# Minibinder variants against an HTH luxR-type domain-containing protein from Enterobacterales

Target sequence: MVDNEINITTLGYQEIAGRTCAPQSGTIIINVIHKDISAARTVALLNRLRMYLTHCTLLVLIVKSDLASLCRELLDLENVLILTENASCSDLSAIFKHPLTAREYQRLYTRRKLTTREQQVLALMIANHNNKQIAELLNIDYKTAHTHRASIMRKLGMNNSQVMNKRIVNMFRC

Starting binder: MSARDELRLANATFALKWIAEEAERLIEEVRNGSASKEHVVRVLEQILGAREFAVDSIESIIRDEQ

A model of the two together, with the target as the first chain:
Amino acid sequence: MVDNEINITTLGYQEIAGRTCAPQSGTIIINVIHKDISAARTVALLNRLRMYLTHCTLLVLIVKSDLASLCRELLDLENVLILTENASCSDLSAIFKHPLTAREYQRLYTRRKLTTREQQVLALMIANHNNKQIAELLNIDYKTAHTHRASIMRKLGMNNSQVMNKRIVNMFRC
Amino acid sequence: MSARDELRLANATFALKWIAEEAERLIEEVRNGSASKEHVVRVLEQILGAREFAVDSIESIIRDEQ
Repeated sequence: MVDNEINITTLGYQEIAGRTCAPQSGTIIINVIHKDISAARTVALLNRLRMYLTHCTLLVLIVKSDLASLCRELLDLENVLILTENASCSDLSAIFKHPLTAREYQRLYTRRKLTTREQQVLALMIANHNNKQIAELLNIDYKTAHTHRASIMRKLGMNNSQVMNKRIVNMFRC
Repeated sequence: MSARDELRLANATFALKWIAEEAERLIEEVRNGSASKEHVVRVLEQILGAREFAVDSIESIIRDEQ
């Protein structure tokens, strides 16, 4: 599918990697859902090319809903709108009409950012520390550690804490 | 080291441990004859993805330190 107005093919990787200039008003759409390139590889590519992509008006990344918050936390780019399988045709249409709506869509499809303390707690969760160990390592009480875990789960859209490492593995899979 | 960098390091460490565990599992599956060619390719692609994830996490730390 090649269209002068829209460039949303899987060849976007090769096109981005081979070119360092994008149209100032251009929109780049990268769809990871049901593709042979993992979300992890896509995020890594975008971060590697971040200096060349900051000249784009809007970059749209389409990922599965359970990976959206993690992708947002891992991207080093600011002008990225993350959409999921829940996005409608009207959501896509609005992207091309109103560049400022990218920030509004960012809020609709992302969770709140993690606080400094939540980032510390999440790092220990990934390293398989339980609430007692986290409380000891951070010199906080157990109830406070539990509250941080609950907030992290809410912000990342997890329904239980055992899902976190599985979500990271899902970043590696196609 | 910032909390952001600590999180990136935890992510990289997890990915590297996962790679080692998946590689060990794949070797055993090949040795016992339970792995198809398609399965081997799929697991190796996932390992390459995990490697890229780990490298990007470390490079993100380096970028933040500048």

All structures here, and all verdicts on whether binding strengthens, weakens or holds, are computed rather than measured.

## 1. E6L/W18M

With E6L/W18M, predicted affinity falls far below that of the starting design. In binder helix 1, E6 grazes target Q120 and A123, while W18 rests on target V169 and F172. The variant cannot be placed reliably. Losing the aromatic ring may be the cause, though neither substitution is tested alone.

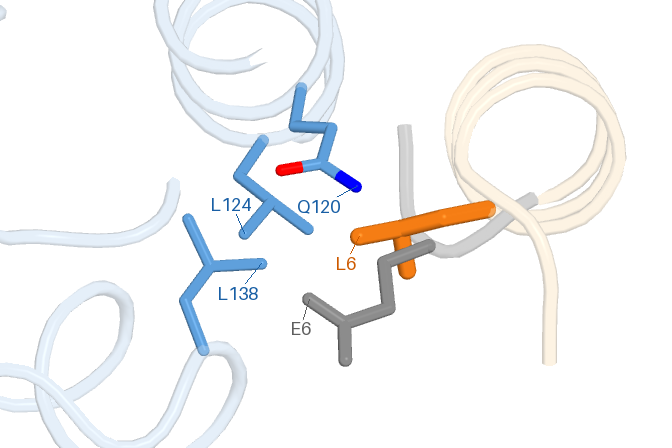
E6L, with the old side chain gray, the new one orange, and target Q120, L124 and L138 blue. Dashes in these pictures mark polar contacts in a single prediction; the text follows the consensus of the predictions, so the two can differ.

## 2. E52W/D56N

Predicted affinity is far lower for E52W/D56N than for the starting design. In binder helix 2, E52 forms a salt bridge with target R48, and D56 hydrogen-bonds to target N47. No dependable binding mode emerges, perhaps because the variant removes negative charge and adds bulk beside the target's arginines.

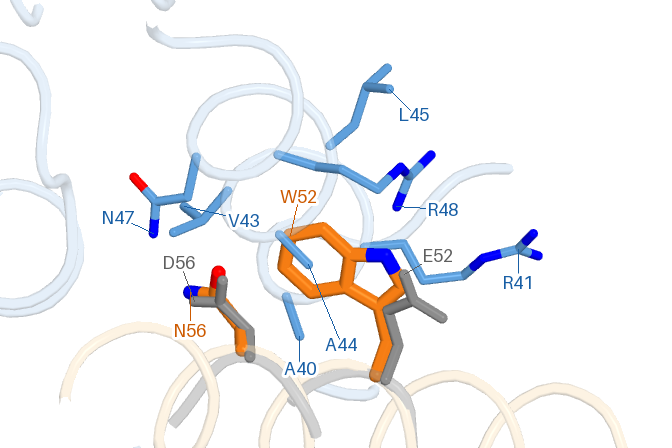
E52W/D56N overlaid on the earlier pose, near target R41, A44, N47 and R48.

## 3. A3G/E6Q

A3G/E6Q raises predicted affinity and becomes the best design so far. Binder A3 sits against target T116 and Q120, whereas G3 only brushes them, and Q6 stays as peripheral as E6. Elsewhere, salt bridges form from binder E22 to target R173 and from binder D64 to target R50. The local contacts do not explain the gain; the binder may settle slightly differently.

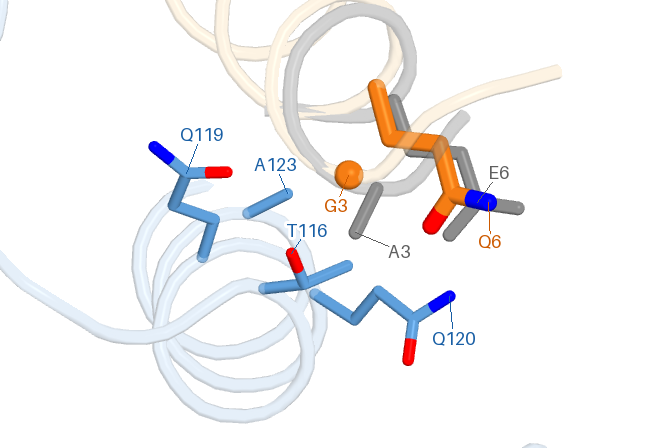
A3G/E6Q beside target T116, Q119, Q120 and A123.

## 4. G3S/A35S

Adding G3S/A35S lowers predicted affinity. Binder S3 meets target T116 and Q120 and hydrogen-bonds to Q119, but the backbone of binder R4 loses its own bond to Q119, possibly a poor trade. Binder position 35, in a loop, has no lasting target contact before or after.

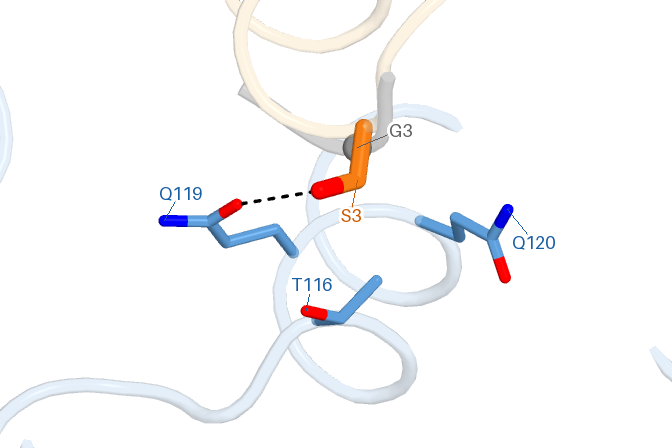
G3S beside target T116, Q119 and Q120.

## 5. G3P/Q6R

Predicted affinity falls sharply with G3P/Q6R. Binder P3 lies more snugly than glycine against target T116 and Q120, while R6 just reaches target A123. The hydrogen bond from binder R4 to target Q119 disappears, as does the salt bridge from binder E22 to target R173. Rigid proline may disturb how the start of helix 1 sits.

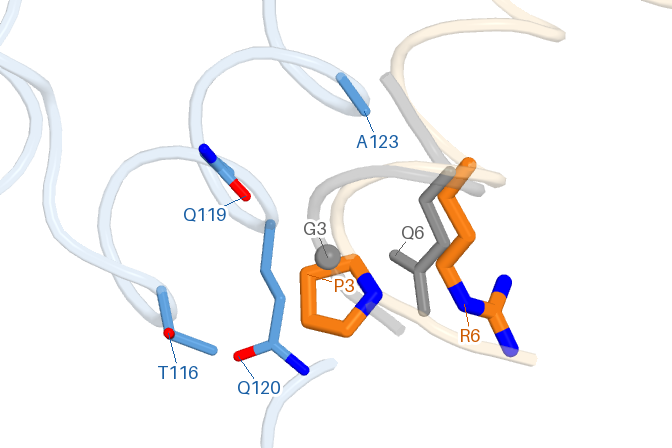
G3P/Q6R with target T116, Q119, Q120 and A123.

## 6. R4Q/R42K

R4Q/R42K leaves predicted affinity about the same and is not kept. Binder R4 forms a salt bridge with target D76 and hydrogen-bonds to the target backbone at E73 and L75. Q4 gives these up, but hydrogen-bonds to D76, retains the backbone bond to target Q119 and removes a positive charge near target K113, which may compensate. Binder position 42 is marginal either way.

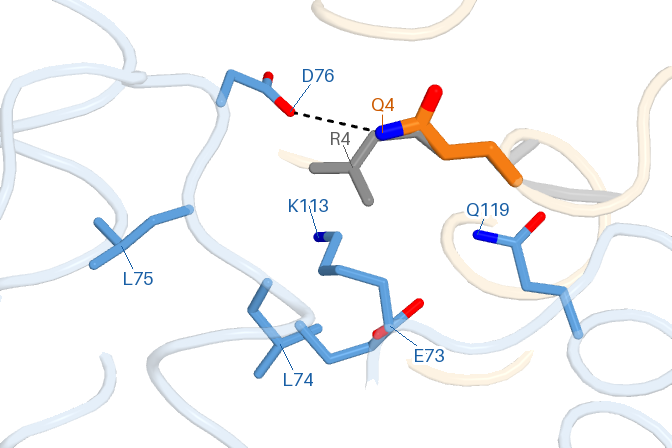
R4Q among target E73, L75, D76, K113 and Q119.

## 7. W18F/D56Q

Predicted affinity rises with W18F/D56Q, and both substitutions join A3G/E6Q in the best design so far. Binder F18 keeps tryptophan's contacts with target V169 and F172 and adds R173. Binder Q56 preserves the hydrogen bond to target N47 and extends its packing from A44 to N47 and R48. Binder E52 gains a salt bridge with target R48, while binder D64 loses its bridge to target R50. A compact ring and a longer polar side chain may both fit better, but their contributions cannot be separated.

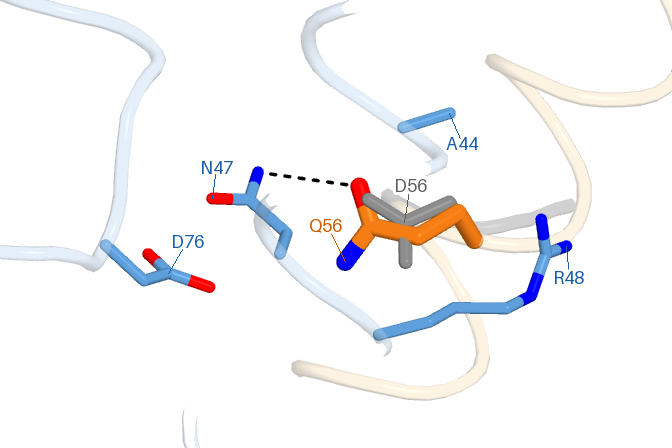
D56Q with target A44, N47, R48 and D76.

## 8. R25K/Q46N

With R25K/Q46N, predicted affinity is essentially unchanged, and the pair is not carried forward. Binder K25, like R25, holds a positive charge near target R173. Binder N46 stops packing against target C174 but still hydrogen-bonds to its backbone and touches R173, so the useful chemistry seems preserved.

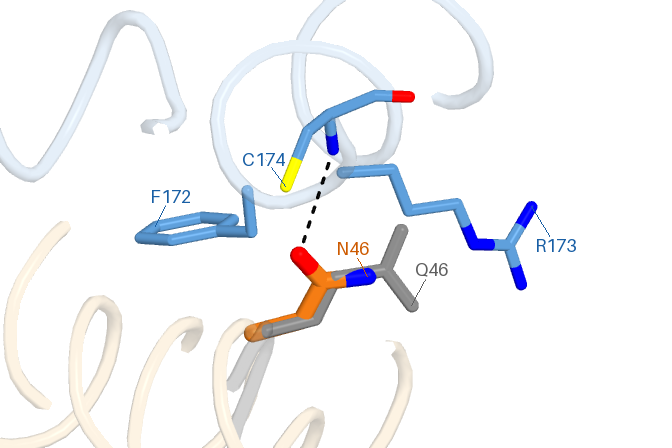
Q46N beside target F172, R173 and C174.

## 9. G3Q/F53V

G3Q/F53V gives much lower predicted affinity. Binder F53 nestles among target A40, A44, L74 and F172; the smaller V53 loses A40 and L74 and picks up R41. Binder Q3 hydrogen-bonds to target Q119, but the binder shifts and its R4 lets go of the target backbone at E73–L75. Valine may underfill the hydrophobic site.

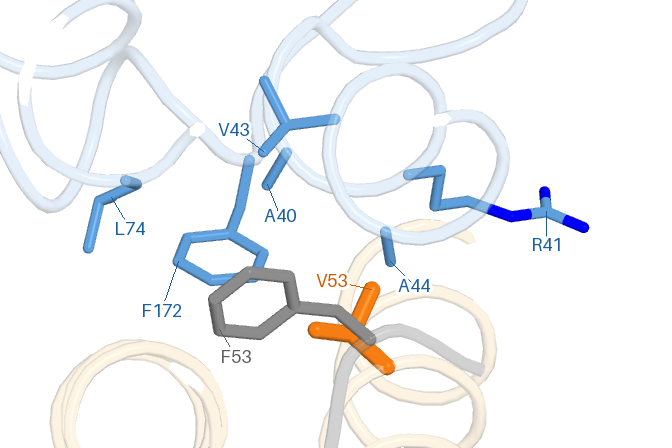
F53V among target A40, R41, A44, L74 and F172.

## 10. A10W/F53Y

For A10W/F53Y, predicted affinity falls steeply. Binder A10 fits against target A123 and I126, where tryptophan probably lacks room, and Y53 would bring a hydroxyl into the nonpolar surroundings of F53. The modelled complex is too uncertain to show either effect.

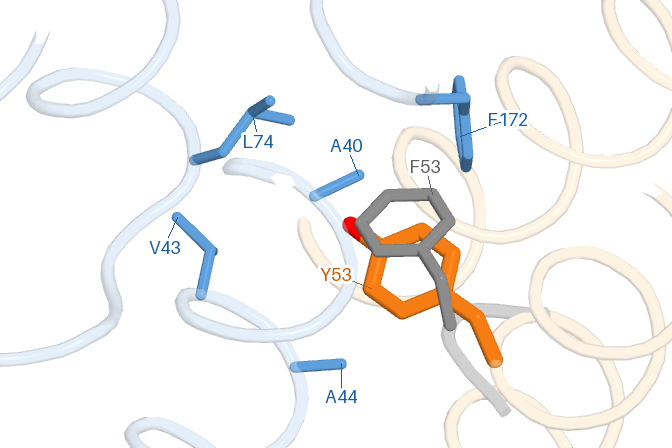
F53Y among target A40, V43, A44, L74 and F172.

## 11. A15V/R63Y

Predicted affinity is far lower with A15V/R63Y. Binder A15 lies against target F172, and binder R63 sits near the like-charged target R50. Although that repulsion is removed, the variant finds no convincing placement. Branched valine may crowd F172 or weaken helix 1.

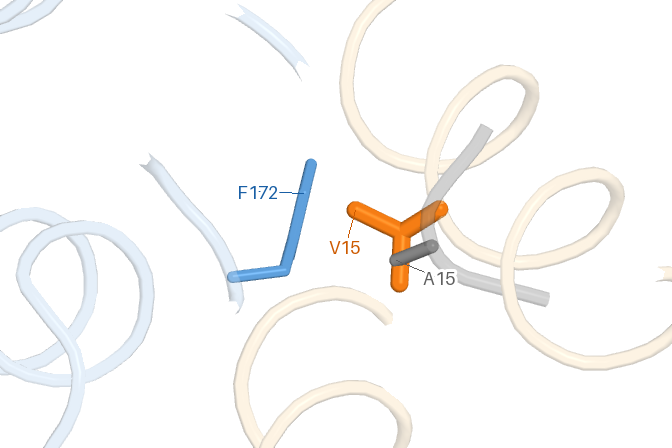
A15V next to target F172.

## 12. R4N/G49D

R4N/G49D brings a large fall in predicted affinity. Binder R4 grips target E73–D76, and binder G49 skims target R41; the new contacts cannot be assigned reliably. Since glutamine is tolerated at position 4, lost charge alone is an unlikely cause. Asparagine may be too short, or position 49 may lack room for aspartate.

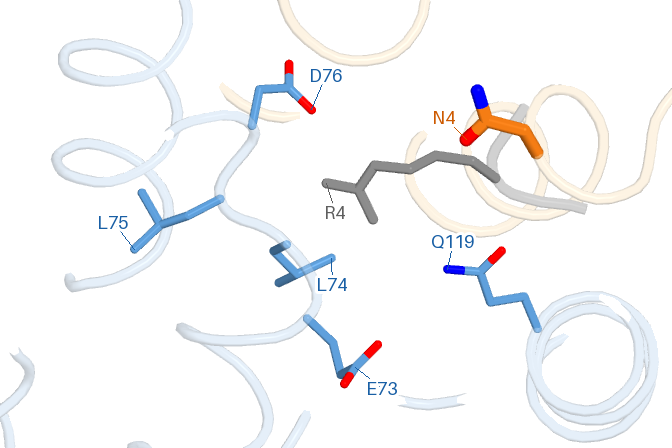
R4N overlaid on the earlier pose, with target E73–D76 and Q119.

## 13. F14M/F53M

Predicted affinity falls with F14M/F53M. Binder M14 keeps target I126 and I168 but loses V169 and F172. Binder M53 keeps target A40 and F172 but exchanges A44 and L74 for V43. Flexible methionines appear to cover these hydrophobic surfaces less well than flat rings.

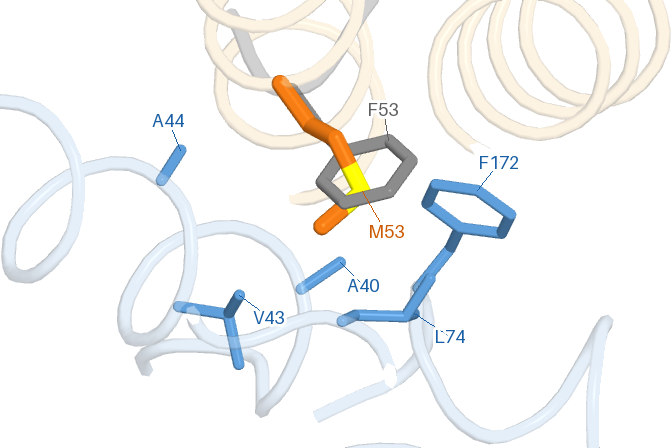
F53M with target A40, V43, A44, L74 and F172.

## 14. A15W/E59W

The A15W/E59W variant has much lower predicted affinity. It replaces the binder's small A15, against target F172, and removes the charge that pairs binder E59 with target R48. No trustworthy arrangement results. Crowding at position 15 would also fit the A15V result, but the lost salt bridge could matter too.

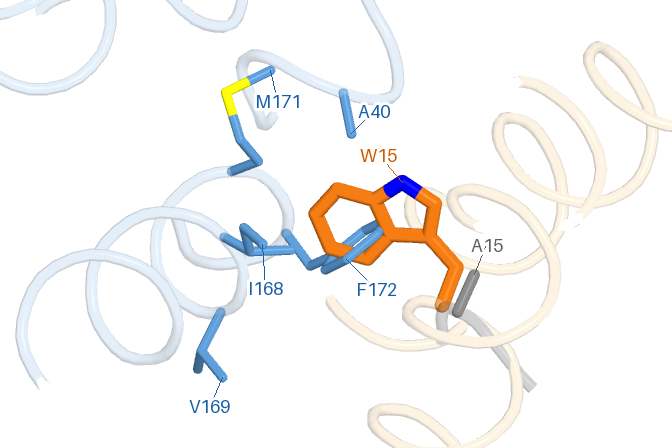
A15W overlaid on the earlier pose, near target A40, I168, V169, M171 and F172.

## 15. E45R/Q46Y

With E45R/Q46Y, predicted affinity is lower. Binder R45 removes a negative charge near target D36 but hardly engages that residue. Binder Y46 still lies against target R173 and C174, yet lacks glutamine's hydrogen bond to the C174 backbone. That loss, with the broken salt bridge between binder E52 and target R48, may outweigh any relief.

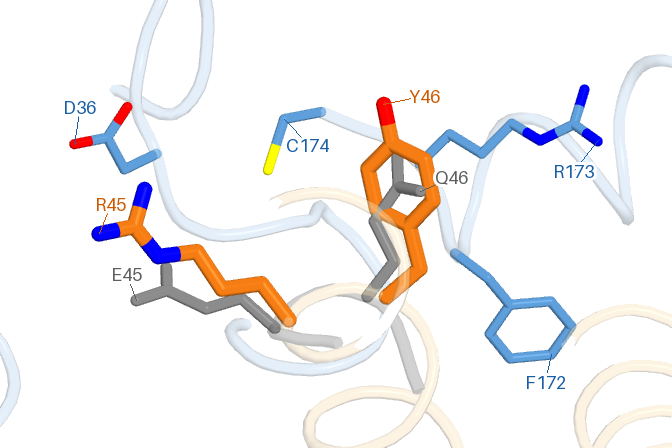
E45R/Q46Y with target D36, F172, R173 and C174.

## 16. L7V/E52P

Predicted affinity falls a long way with L7V/E52P. Binder L7 rests on target L122 and A123, while binder E52 pairs with target R41 and R48 and hydrogen-bonds to Y13. The variant's position on the target is unresolved. Proline cannot make those polar contacts and probably distorts helix 2, and valine has less reach than leucine.

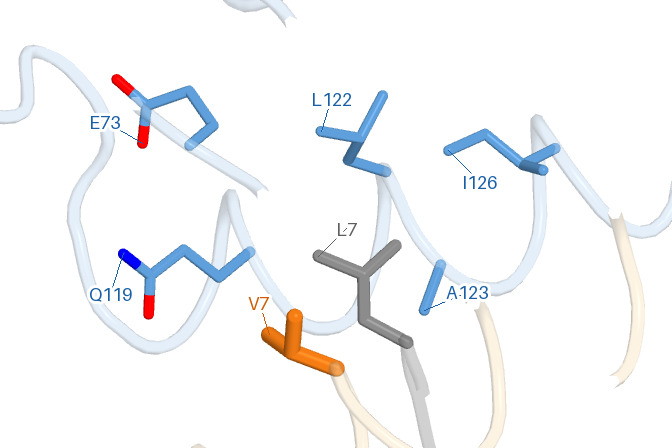
L7V near target E73, Q119, L122, A123 and I126.

## 17. F14V/E45D

F14V/E45D lowers predicted affinity. Binder F14 spans target I126, I168, V169 and F172, whereas V14 reaches only I168. Binder D45 merely brushes target R41, and binder E52 loses its salt bridge to target R48. As with methionine, reduced hydrophobic coverage at position 14 is a plausible cause.

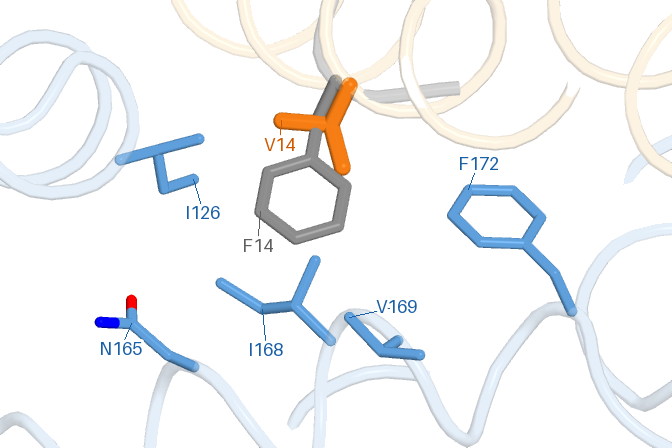
F14V among target I126, N165, I168, V169 and F172.

## 18. L7F/F53W

Predicted affinity is much lower for L7F/F53W. Both substitutions enlarge binder residues that already fit closely, L7 against target L122 and A123, and F53 among target A40, A44, L74 and F172. No well-defined complex emerges, suggesting that at least one site cannot take the bulk.

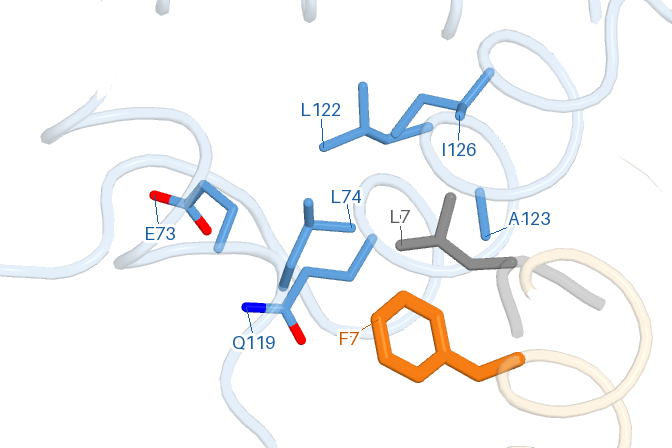
L7F near target L74, Q119, L122, A123 and I126.

## 19. L7Q/Q56E

With L7Q/Q56E, predicted affinity falls sharply. The binder's polar Q7 gives up leucine's packing against target L122 and A123, and nearby binder R4 loses hydrogen bonds to target E73, L74 and Q119. Binder E56 packs as Q56 does, but bonds to the backbone of target R48 instead of to N47. Losing leucine may loosen the start of helix 1.

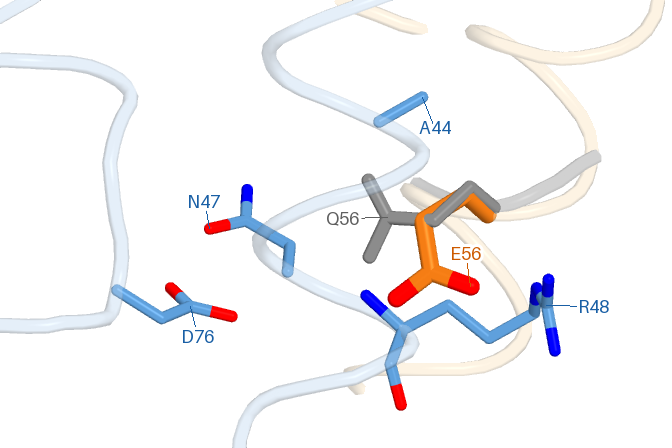
Q56E with target A44, N47, R48 and D76.

## What the predictions favor

The best design overall carries A3G/E6Q/W18F/D56Q, and its predicted affinity is far higher than the starting design's.

Final binder: MSGRDQLRLANATFALKFIAEEAERLIEEVRNGSASKEHVVRVLEQILGAREFAVQSIESIIRDEQ

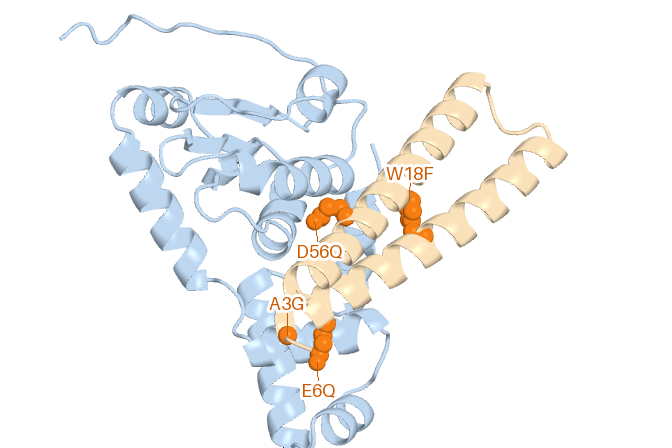
The final complex, with the target pale blue, the binder pale orange and side chains that differ from the start as orange spheres.

Because substitutions come in pairs, preferences at single positions are inferences. The predictions favor a closely sized hydrophobic core on the binder: leucine at 7 against target L122 and A123, and phenylalanines at 14, 18 and 53 around target F172. Small residues accompany them, with alanine at 10 and 15 and glycine at 3.

Around this core, they favor polar side chains with enough reach. Binder position 4 takes arginine or glutamine toward target D76, position 46 an amide toward the backbone of target C174, and position 56 glutamine toward target N47. Binder E22, E52 and E59 supply negative charge for the target's R173, R41 and R48.

The changes to avoid, by these predictions, are shrinking or enlarging the core residues, making them polar, adding bulk at the small positions, putting proline in the helices and removing the acids that face target R48.